The starting design was a 126-residue nanobody (VHH), modelled against a largely helical surface of a phage tail assembly protein from Burkholderiaceae.

Target sequence: MDSNVDSNVASDATDRVDSVTIRLNYPATFDGVVRDTLTLRRPKVRDMRAAQKIAPGDEEGQELAIFAALAGVSPNDLEGMDLGDYHRVQDAYFRLTSAGKNQPENAQGAGKAAA

Starting design: QVQLVESGGGLVQAGGSLRLSCAASGLTFSNYVTAWFRRAPGKEREFVAAILGYGSHAYYADSVKGRFTISRDHAKNTVSLQMNSLRPEDTAVYYCAAVKLLYITNPGSPEGYDYWGQGTRVTVSA

Folding the sequences together gives this model.
């Protein structure tokens, strides 16, 4: 477990993250509508269990299923995204699962990578 | 299968720098989070830093922020930890750990990681 108790900087009382919105560099179609953003809610244990049950042994399928559930879109529509934008969805998932624990700023100096 | 091998440990004076490297093999199209943990003598493993495998987003324990930088070299498939302004309390065995992105739930906890290297020793003398 981390040992953040002796930090010299005031803790960010708002570092709990309930959702992450990603601006797409290449807008994509979701449910027949072109969007330039996606918003992911926090994953729950039931999301993981559902993905594992639906796509056992299929890591790519499990990932698509979870991201689709978190964003409220279909997995097929996610497959139509630009790959670089899909990587931003993966980063958002990591941020959501890391919120409130060890979510420091980016090592490259930028806070969050806003595009 | 994922295999992790750490290197770069050694003896250094306080105020000095070291660069640790973790070479990973067995990675597929699945994304992995790679992290550094350390264990000081008589203590439990503690989180140091983590990075998503092809992302630039990094996370740090408060005790190392501003002194340590985690980075990825895509060409060599390695993750590095640049440690600057080292202090005697940084003395520890440093471990590289990894878990698939989908399965991470608490990046600061050793129990959240499936693969571990053997560790590399860092000793910081006063």
């Amino acid at each position: 477990m981390d040992s953040n108790v002796d930090s010299n900087v005031a803790s960010d009382a708002t570092d709990r993250v309930d959702s992450v919105t990603i601006r797409l560099n290449y807008p994509a179609t979701f449910d027949g509508v072109v969007r330039d953003t996606l918003t992911l809610r926090r994953p729950k244990v039931r999301d993981m269990r559902a993905a594992q049950k639906i796509a056992p042994g299929d890591e790519e399928g499990q990932e698509l299923a979870i991201f689709a559930a978190l964003a409220g879109v279909s997995p097929n529509d996610l497959e139509g995204m630009d790959l670089g934008d899909y990587h931003r969805v993966q980063d958002a998932y990591f941020r959501l699962t890391s919120a409130g624990k060890n979510q420091p700023e980016n090592a490259q100096g930028a806070g969050k990578a806003a595009a | 299968q994922v295999q992790l091998v750490e290197s770069g440990g050694g003896l250094v004076q306080a105020g000095g720098s070291l660069r640790l490297s973790c070479a990973a093999s067995g990675l597929t199209f699945s994304n992995y989070v790679t992290a550094w943990f350390r264990r000081a003598p008589g203590k439990e493993r503690e989180f140091v830093a983590a990075i998503l495998g092809y992302g630039s987003h990094a996370y740090y324990a408060d005790s190392v922020k501003g002194r340590f930088t985690i980075s990825r070299d895509h060409a060599k498939n390695t993750v590095s930890l640049q440690m600057n302004s080292l202090r005697p309390e940084d003395t520890a065995v440093y471990y590289c750990a990894a878990v698939k992105l989908l399965y991470i739930t608490n990046p600061g906890s050793p129990e959240g990681y499936d693969y571990w290297g053997q560790g590399t020793r860092v000793t910081v003398s006063a």

Residues are numbered sequentially along each chain, without an antibody scheme. The binder's Val33, Leu52, Tyr59, Leu101 and Ile104, drawn from all three CDRs, gathered around target Phe94. CDR2 lay along the helix running from target His87 to Ser98 and the loop beyond it, while CDR3 reached across to target Met48 and the helix bearing Glu59 and Ile66. All structures and effects on binding described here were computed, and none was measured in a laboratory. Each design was compared with its parent, the best design up to that point.

## Design 1: p.Lys100His

Histidine replaced CDR3 Lys100, which formed a salt bridge with target Glu59. With this mutation, the predicted association deteriorated, and the parent was kept. The variant could not be placed reliably on the target. Histidine, being shorter and mostly uncharged, probably made a poor partner for the carboxylate.

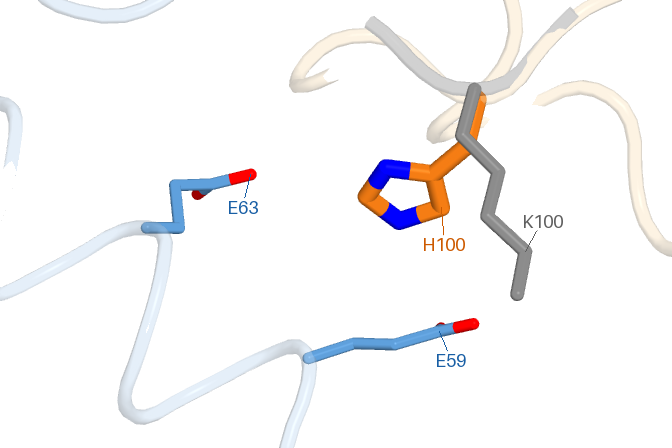
The p.Lys100His variant is laid onto the parent's pose, with the old side chain gray, the new one orange and target Glu59 and Glu63 blue. Only one of the repeated predictions is pictured each time, with dashes for its possible hydrogen bonds; the description keeps to bonds found in a majority of the models.

## Design 2: p.Tyr59Val

CDR2 Tyr59, here changed to valine, rested against target Phe94, Ser98 and the loop from Asn102 to Pro104. The binder ended up with about the same predicted binding, and tyrosine was retained. Valine only grazed Phe94 and Ser98, but in a shifted pose binder His57 met the former and hydrogen-bonded to the latter, which may have compensated for the missing ring.

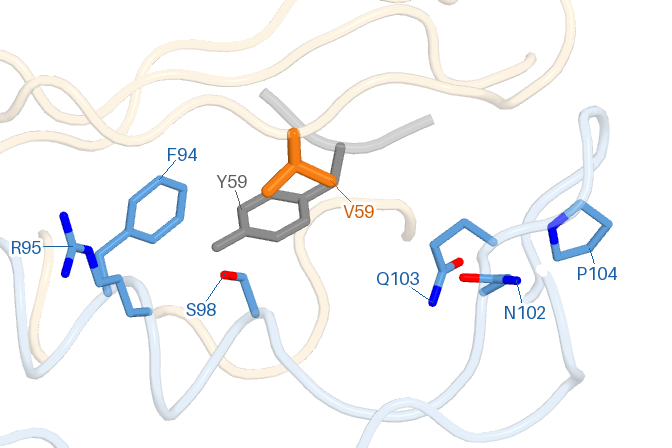
The site of p.Tyr59Val is shown with target Phe94, Ser98 and Asn102 to Pro104.

## Design 3: p.Leu102Val

CDR3 Leu102 sat among target Met48, Gln62, Glu63 and Ile66, with a backbone hydrogen bond to Tyr93. Shortening it to valine was predicted to leave the binder about as potent as the parent, which stayed in place. Valine gave up Met48 and Gln62, kept the other contacts and leaned on Tyr93. An adjusted pose apparently accommodated the smaller aliphatic group.

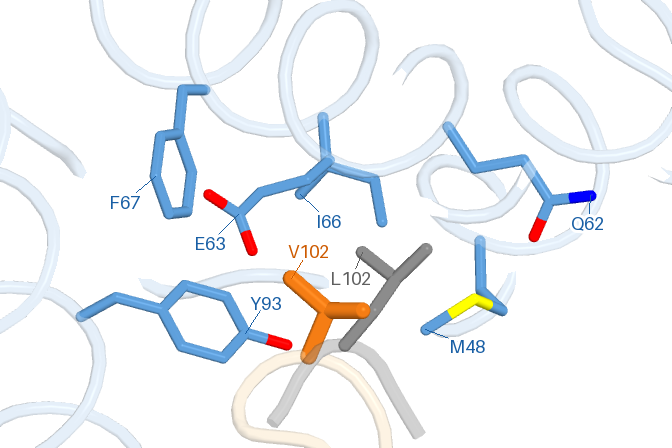
Target Met48, Glu63, Ile66 and Tyr93 are drawn around p.Leu102Val.

## Design 4: p.Leu102Tyr

The same leucine, lodged between target Met48 and the Gln62 to Ile66 stretch, was changed to tyrosine. Against the parent, the computed result was worse, and the mutation was dropped. No dependable pose emerged, although a rigid ring with a polar tip may simply have been too large for this site.

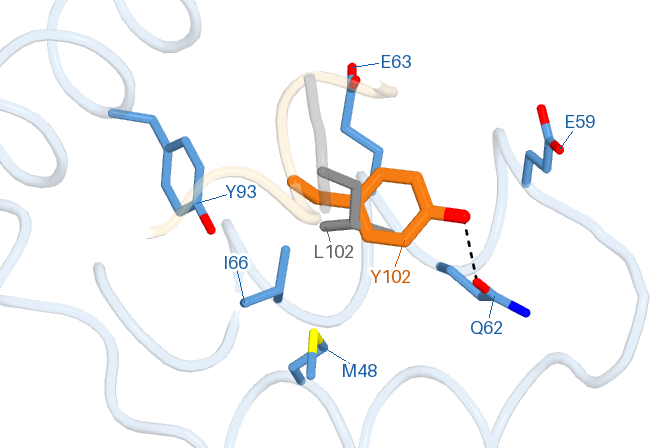
The p.Leu102Tyr mutation appears with target Met48, Gln62, Ile66 and Tyr93.

## Design 5: p.Leu52Gly

This mutation removed the side chain of CDR2 Leu52, which touched target Gln90, Asp91 and Phe94. For predicted binding it was beneficial, and the design became the parent. Glycine scarcely reached Phe94, and as the binder moved, its His57 gained a hydrogen bond to target Arg95 while its Tyr59 left target Pro104. Less bulk or greater backbone freedom may have let CDR2 settle more favorably on the helix.

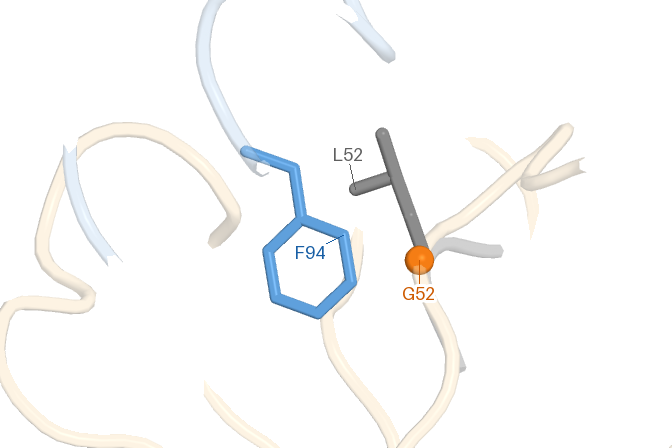
Target Phe94 is shown with p.Leu52Gly, the earlier binder laid onto the new pose.

## Design 6: p.Leu102Ile

Binder Leu102, still in contact with target Met48, Gln62, Glu63 and Ile66, was exchanged for isoleucine. The predicted binding was steady, so the parent was unchanged. In a shifted pose, isoleucine traded Met48 for packing against target Tyr93 and preserved the backbone hydrogen bond, plausibly an even exchange between hydrophobic groups of equal size.

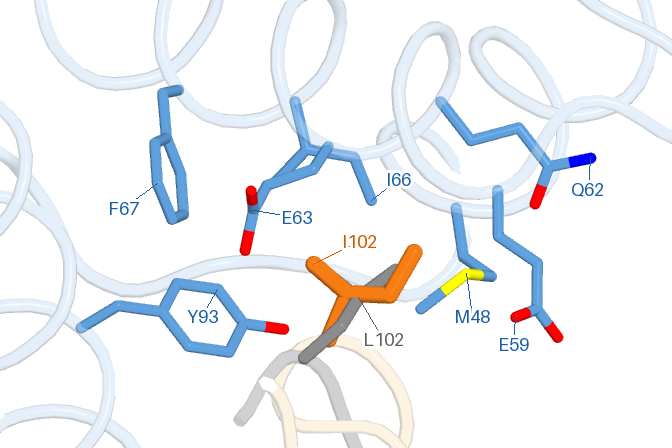
The p.Leu102Ile mutation is drawn with target Met48, Gln62, Glu63, Ile66 and Tyr93.

## Design 7: p.Pro107Leu

Leucine replaced CDR3 Pro107, which lay against target Ser98. With this mutation, the modelled association improved, and it was carried forward. Leucine reached target Phe94 as well as Ser98. The pose also moved: binder His57 exchanged its hydrogen bond to target Arg95 for a backbone one to Asp91, and binder Leu102 left target Met48. The gain could have come from added hydrophobic contact or from lifting proline's constraint on the loop.

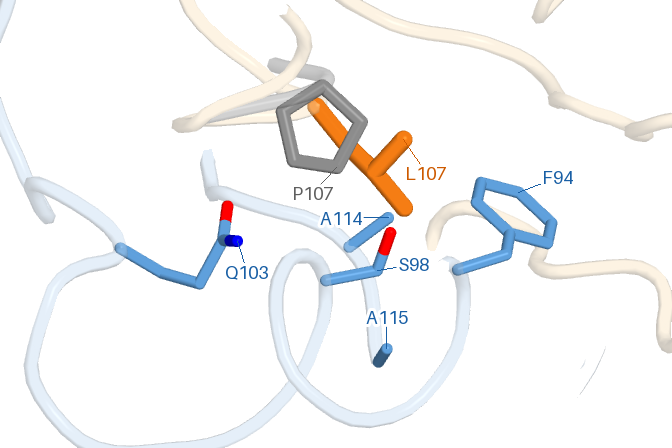
Target Phe94, Ser98 and Gln103 accompany p.Pro107Leu.

## Design 8: p.His57Gly

CDR2 His57, which hydrogen-bonded to target Asp91 and lay against both it and Arg95, was reduced to glycine. The binder ended up with far worse predicted binding, and histidine was kept. Glycine only brushed target Phe94. In the shifted pose, binder Tyr54 made a backbone hydrogen bond to Asp91 and binder Ser56 met Phe94, but these apparently could not replace the pairing of imidazole and carboxylate.

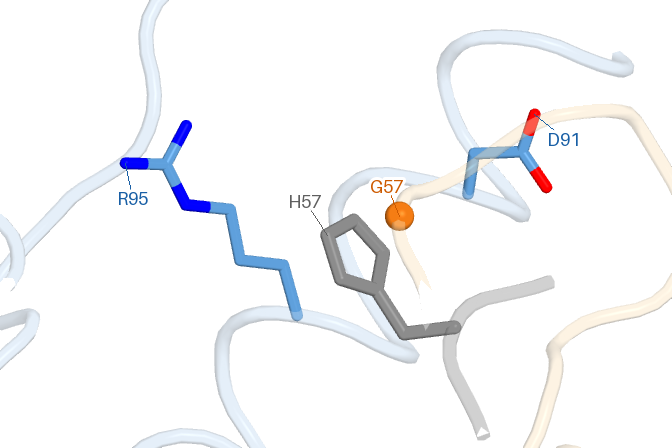
The site of p.His57Gly is shown with target Asp91 and Arg95.

## Design 9: p.Ser56Asp/p.Leu102Ile

Two mutations came together. Aspartate replaced CDR2 Ser56, which skimmed target Asp91 and Phe94, and isoleucine replaced CDR3 Leu102, which contacted target Gln62, Glu63, Ile66 and Tyr93. The pair was predicted to render the binder more potent, and this design became the parent.

Asp56 hardly touched the target, and Ile102 kept leucine's partners. Elsewhere, binder Tyr54 gained a hydrogen bond to target His87 and binder Tyr59 reached target Ala99, while binder His57 lost its backbone bond to Asp91 and binder Leu107 left Phe94. This repositioning may underlie the gain. Although p.Leu102Ile had been neutral in an earlier parent, neither mutation was tested alone in this one, so the credit belonged to the pair.

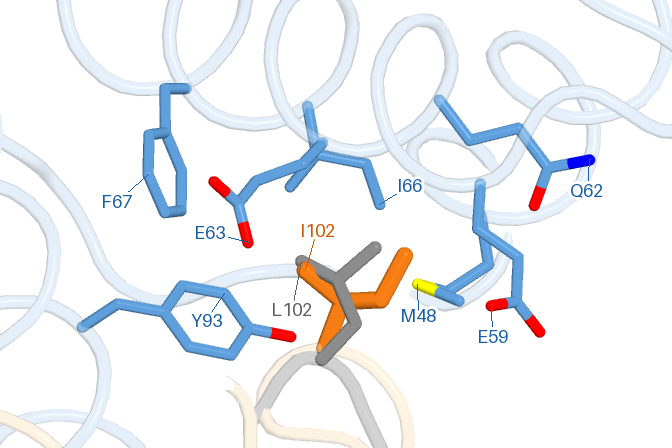
The p.Leu102Ile mutation of this pair appears with target Gln62, Glu63, Ile66 and Tyr93.

## Design 10: p.Ile104Leu

CDR3 Ile104, by now only marginally in contact with target Thr97, was changed to leucine. For predicted binding this was detrimental, and it was not retained. Leucine pressed against target Phe94 and Thr97, but the binder adopted a different pose. The β-branched isoleucine may have supported a loop shape that mattered more than the added contact.

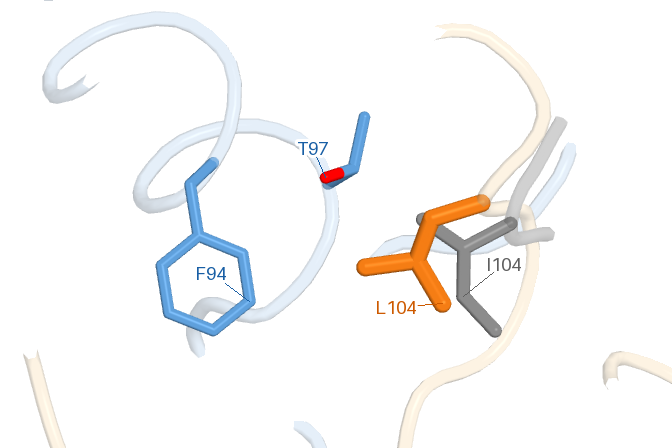
Target Phe94 and Thr97 are drawn beside p.Ile104Leu.

## Design 11: p.Tyr59Phe

This mutation removed the hydroxyl of binder Tyr59, which then touched target Phe94, Ser98 and Ala99. Computed binding stayed about level, and the parent stood. Phenylalanine kept those partners and added target Gly109 and Ala110, while binder Asp62 met target Asn106. The hydroxyl thus seemed dispensable, and the extra contacts of little value.

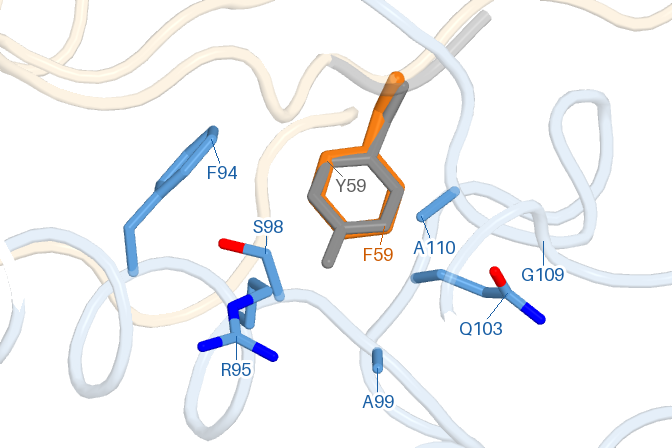
The p.Tyr59Phe mutation is shown with target Phe94, Ser98, Ala99, Gly109 and Ala110.

## Design 12: p.His57Tyr

Tyrosine replaced binder His57, which hydrogen-bonded to target Asp91 and rested on Arg95. With this mutation, the predicted association deteriorated sharply, and the design was set aside. Tyrosine covered target Asp91, Phe94 and Arg95 without reproducing the hydrogen bond. Binder Asp56 gained a backbone bond to Asp91, but binder Tyr54 lost its bond to target His87. As with glycine, the result suggested that histidine's size and polar geometry were what suited this site.

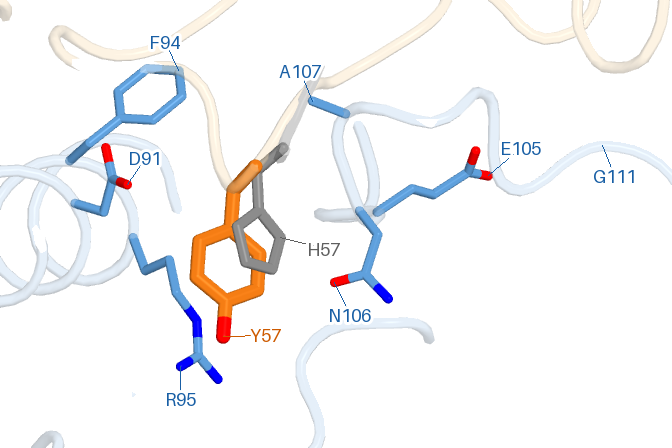
Target Asp91, Phe94 and Arg95 are drawn around p.His57Tyr.

## Design 13: p.Asp56Trp/p.Ile102Val

Binder Asp56, at the edge of target Asp91, became tryptophan, and binder Ile102, set against target Gln62, Glu63, Ile66 and Tyr93, became valine. The binder ended up with weaker predicted binding, and neither mutation was kept. Tryptophan spread over target His87, Arg88 and Asp91, while valine exchanged Gln62 for target Phe67. Since valine had been tolerated earlier, a bulky indole on this polar patch was the likelier cause, though the two effects were not separated.

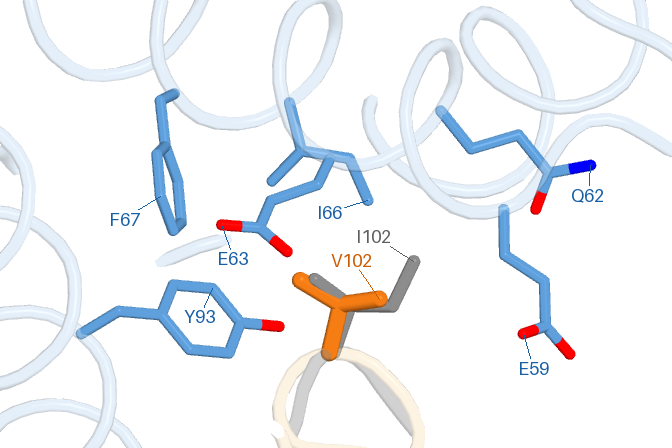
The p.Ile102Val mutation appears with target Gln62, Glu63, Ile66, Phe67 and Tyr93.

## Design 14: p.Asn106Tyr

The binder's Asn106, in CDR3, lightly touched target Asn102 and Pro104. Replacing it with tyrosine was predicted to make the binder less potent than the parent, which was retained. Tyrosine found no consistent partner. As the pose moved, binder Ile102 reached target Phe67, but binder Tyr54 lost its bond to target His87 and binder Lys100 its packing against target Glu59. The larger residue may therefore have acted indirectly, by unsettling other contacts.

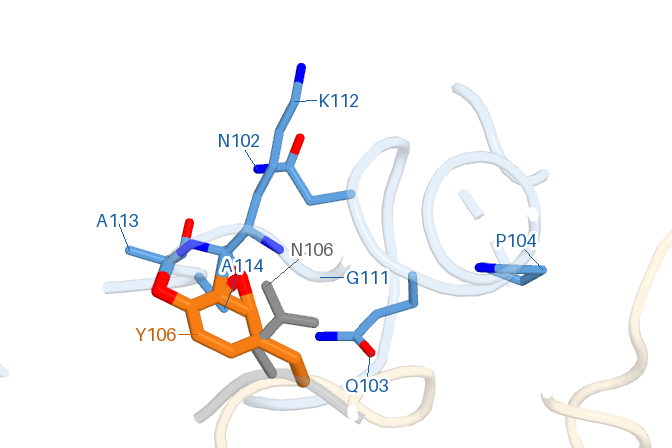
The site of p.Asn106Tyr is shown with target Asn102, Gln103 and Pro104.

## Design 15: p.Ala58Thr

Threonine replaced CDR2 Ala58, which had no persistent target contact in the parent. Predicted binding worsened greatly, and alanine was kept. Threonine likewise made no lasting contact, but in the shifted pose binder Leu107 regained target Phe94 and binder Tyr54 lost its bond to target His87. These contacts did not readily explain so large an effect. A β-branched residue beside binder His57 may have distorted CDR2.

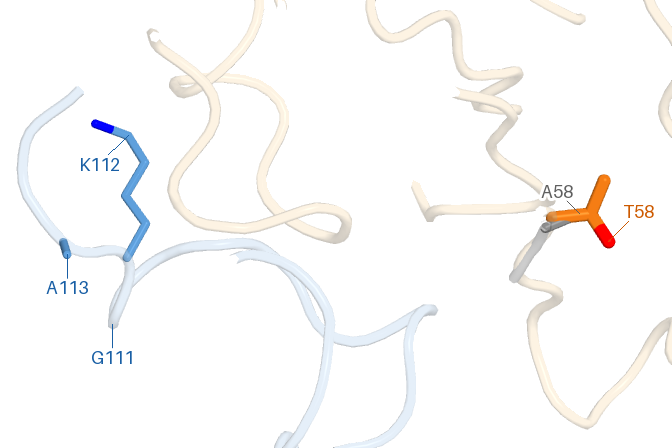
The p.Ala58Thr mutation is drawn with target Gly111, Lys112 and Ala113.

## The resulting interface

The best design overall was design 9, which carried p.Leu52Gly/p.Ser56Asp/p.Leu102Ile/p.Pro107Leu. It was predicted to bind far better than the starting design, and its interface was modelled with confidence.

Final design: QVQLVESGGGLVQAGGSLRLSCAASGLTFSNYVTAWFRRAPGKEREFVAAIGGYGDHAYYADSVKGRFTISRDHAKNTVSLQMNSLRPEDTAVYYCAAVKLIYITNLGSPEGYDYWGQGTRVTVSA

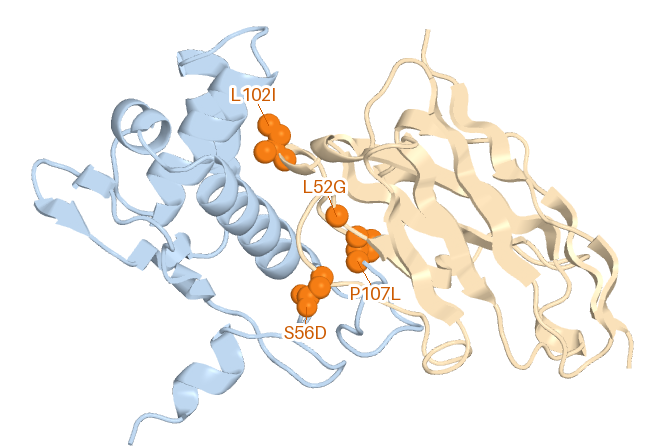
The final complex is shown with the target pale blue, the binder pale orange and the side chains that differ from the start as orange spheres.

The predictions favored a hydrophobic center, with binder Val33, Tyr59 and Leu101 around target Phe94, flanked by specific polar contacts. On one side, binder His57 and Tyr54 hydrogen-bonded to target Asp91 and His87, respectively. On the other, binder Lys100 paired its positive charge with target Glu59, and binder Tyr103 hydrogen-bonded to target Gln62. Binder position 102 called for an aliphatic side chain beside target Ile66 and Tyr93, whereas position 59 accepted valine or phenylalanine. Glycine was preferred to leucine at binder position 52, and leucine to proline at 107.

The predictions weighed most heavily against replacing the binder's His57 or putting threonine at neighboring position 58. They also disfavored histidine at 100, tyrosine at 102 or 106, leucine at 104, and tryptophan at 56 combined with valine at 102. Several of these residues touched more of the target yet fared worse, so the modelled preference was for side chains that preserved the polar contacts and the seating of the loops, rather than for added contact alone.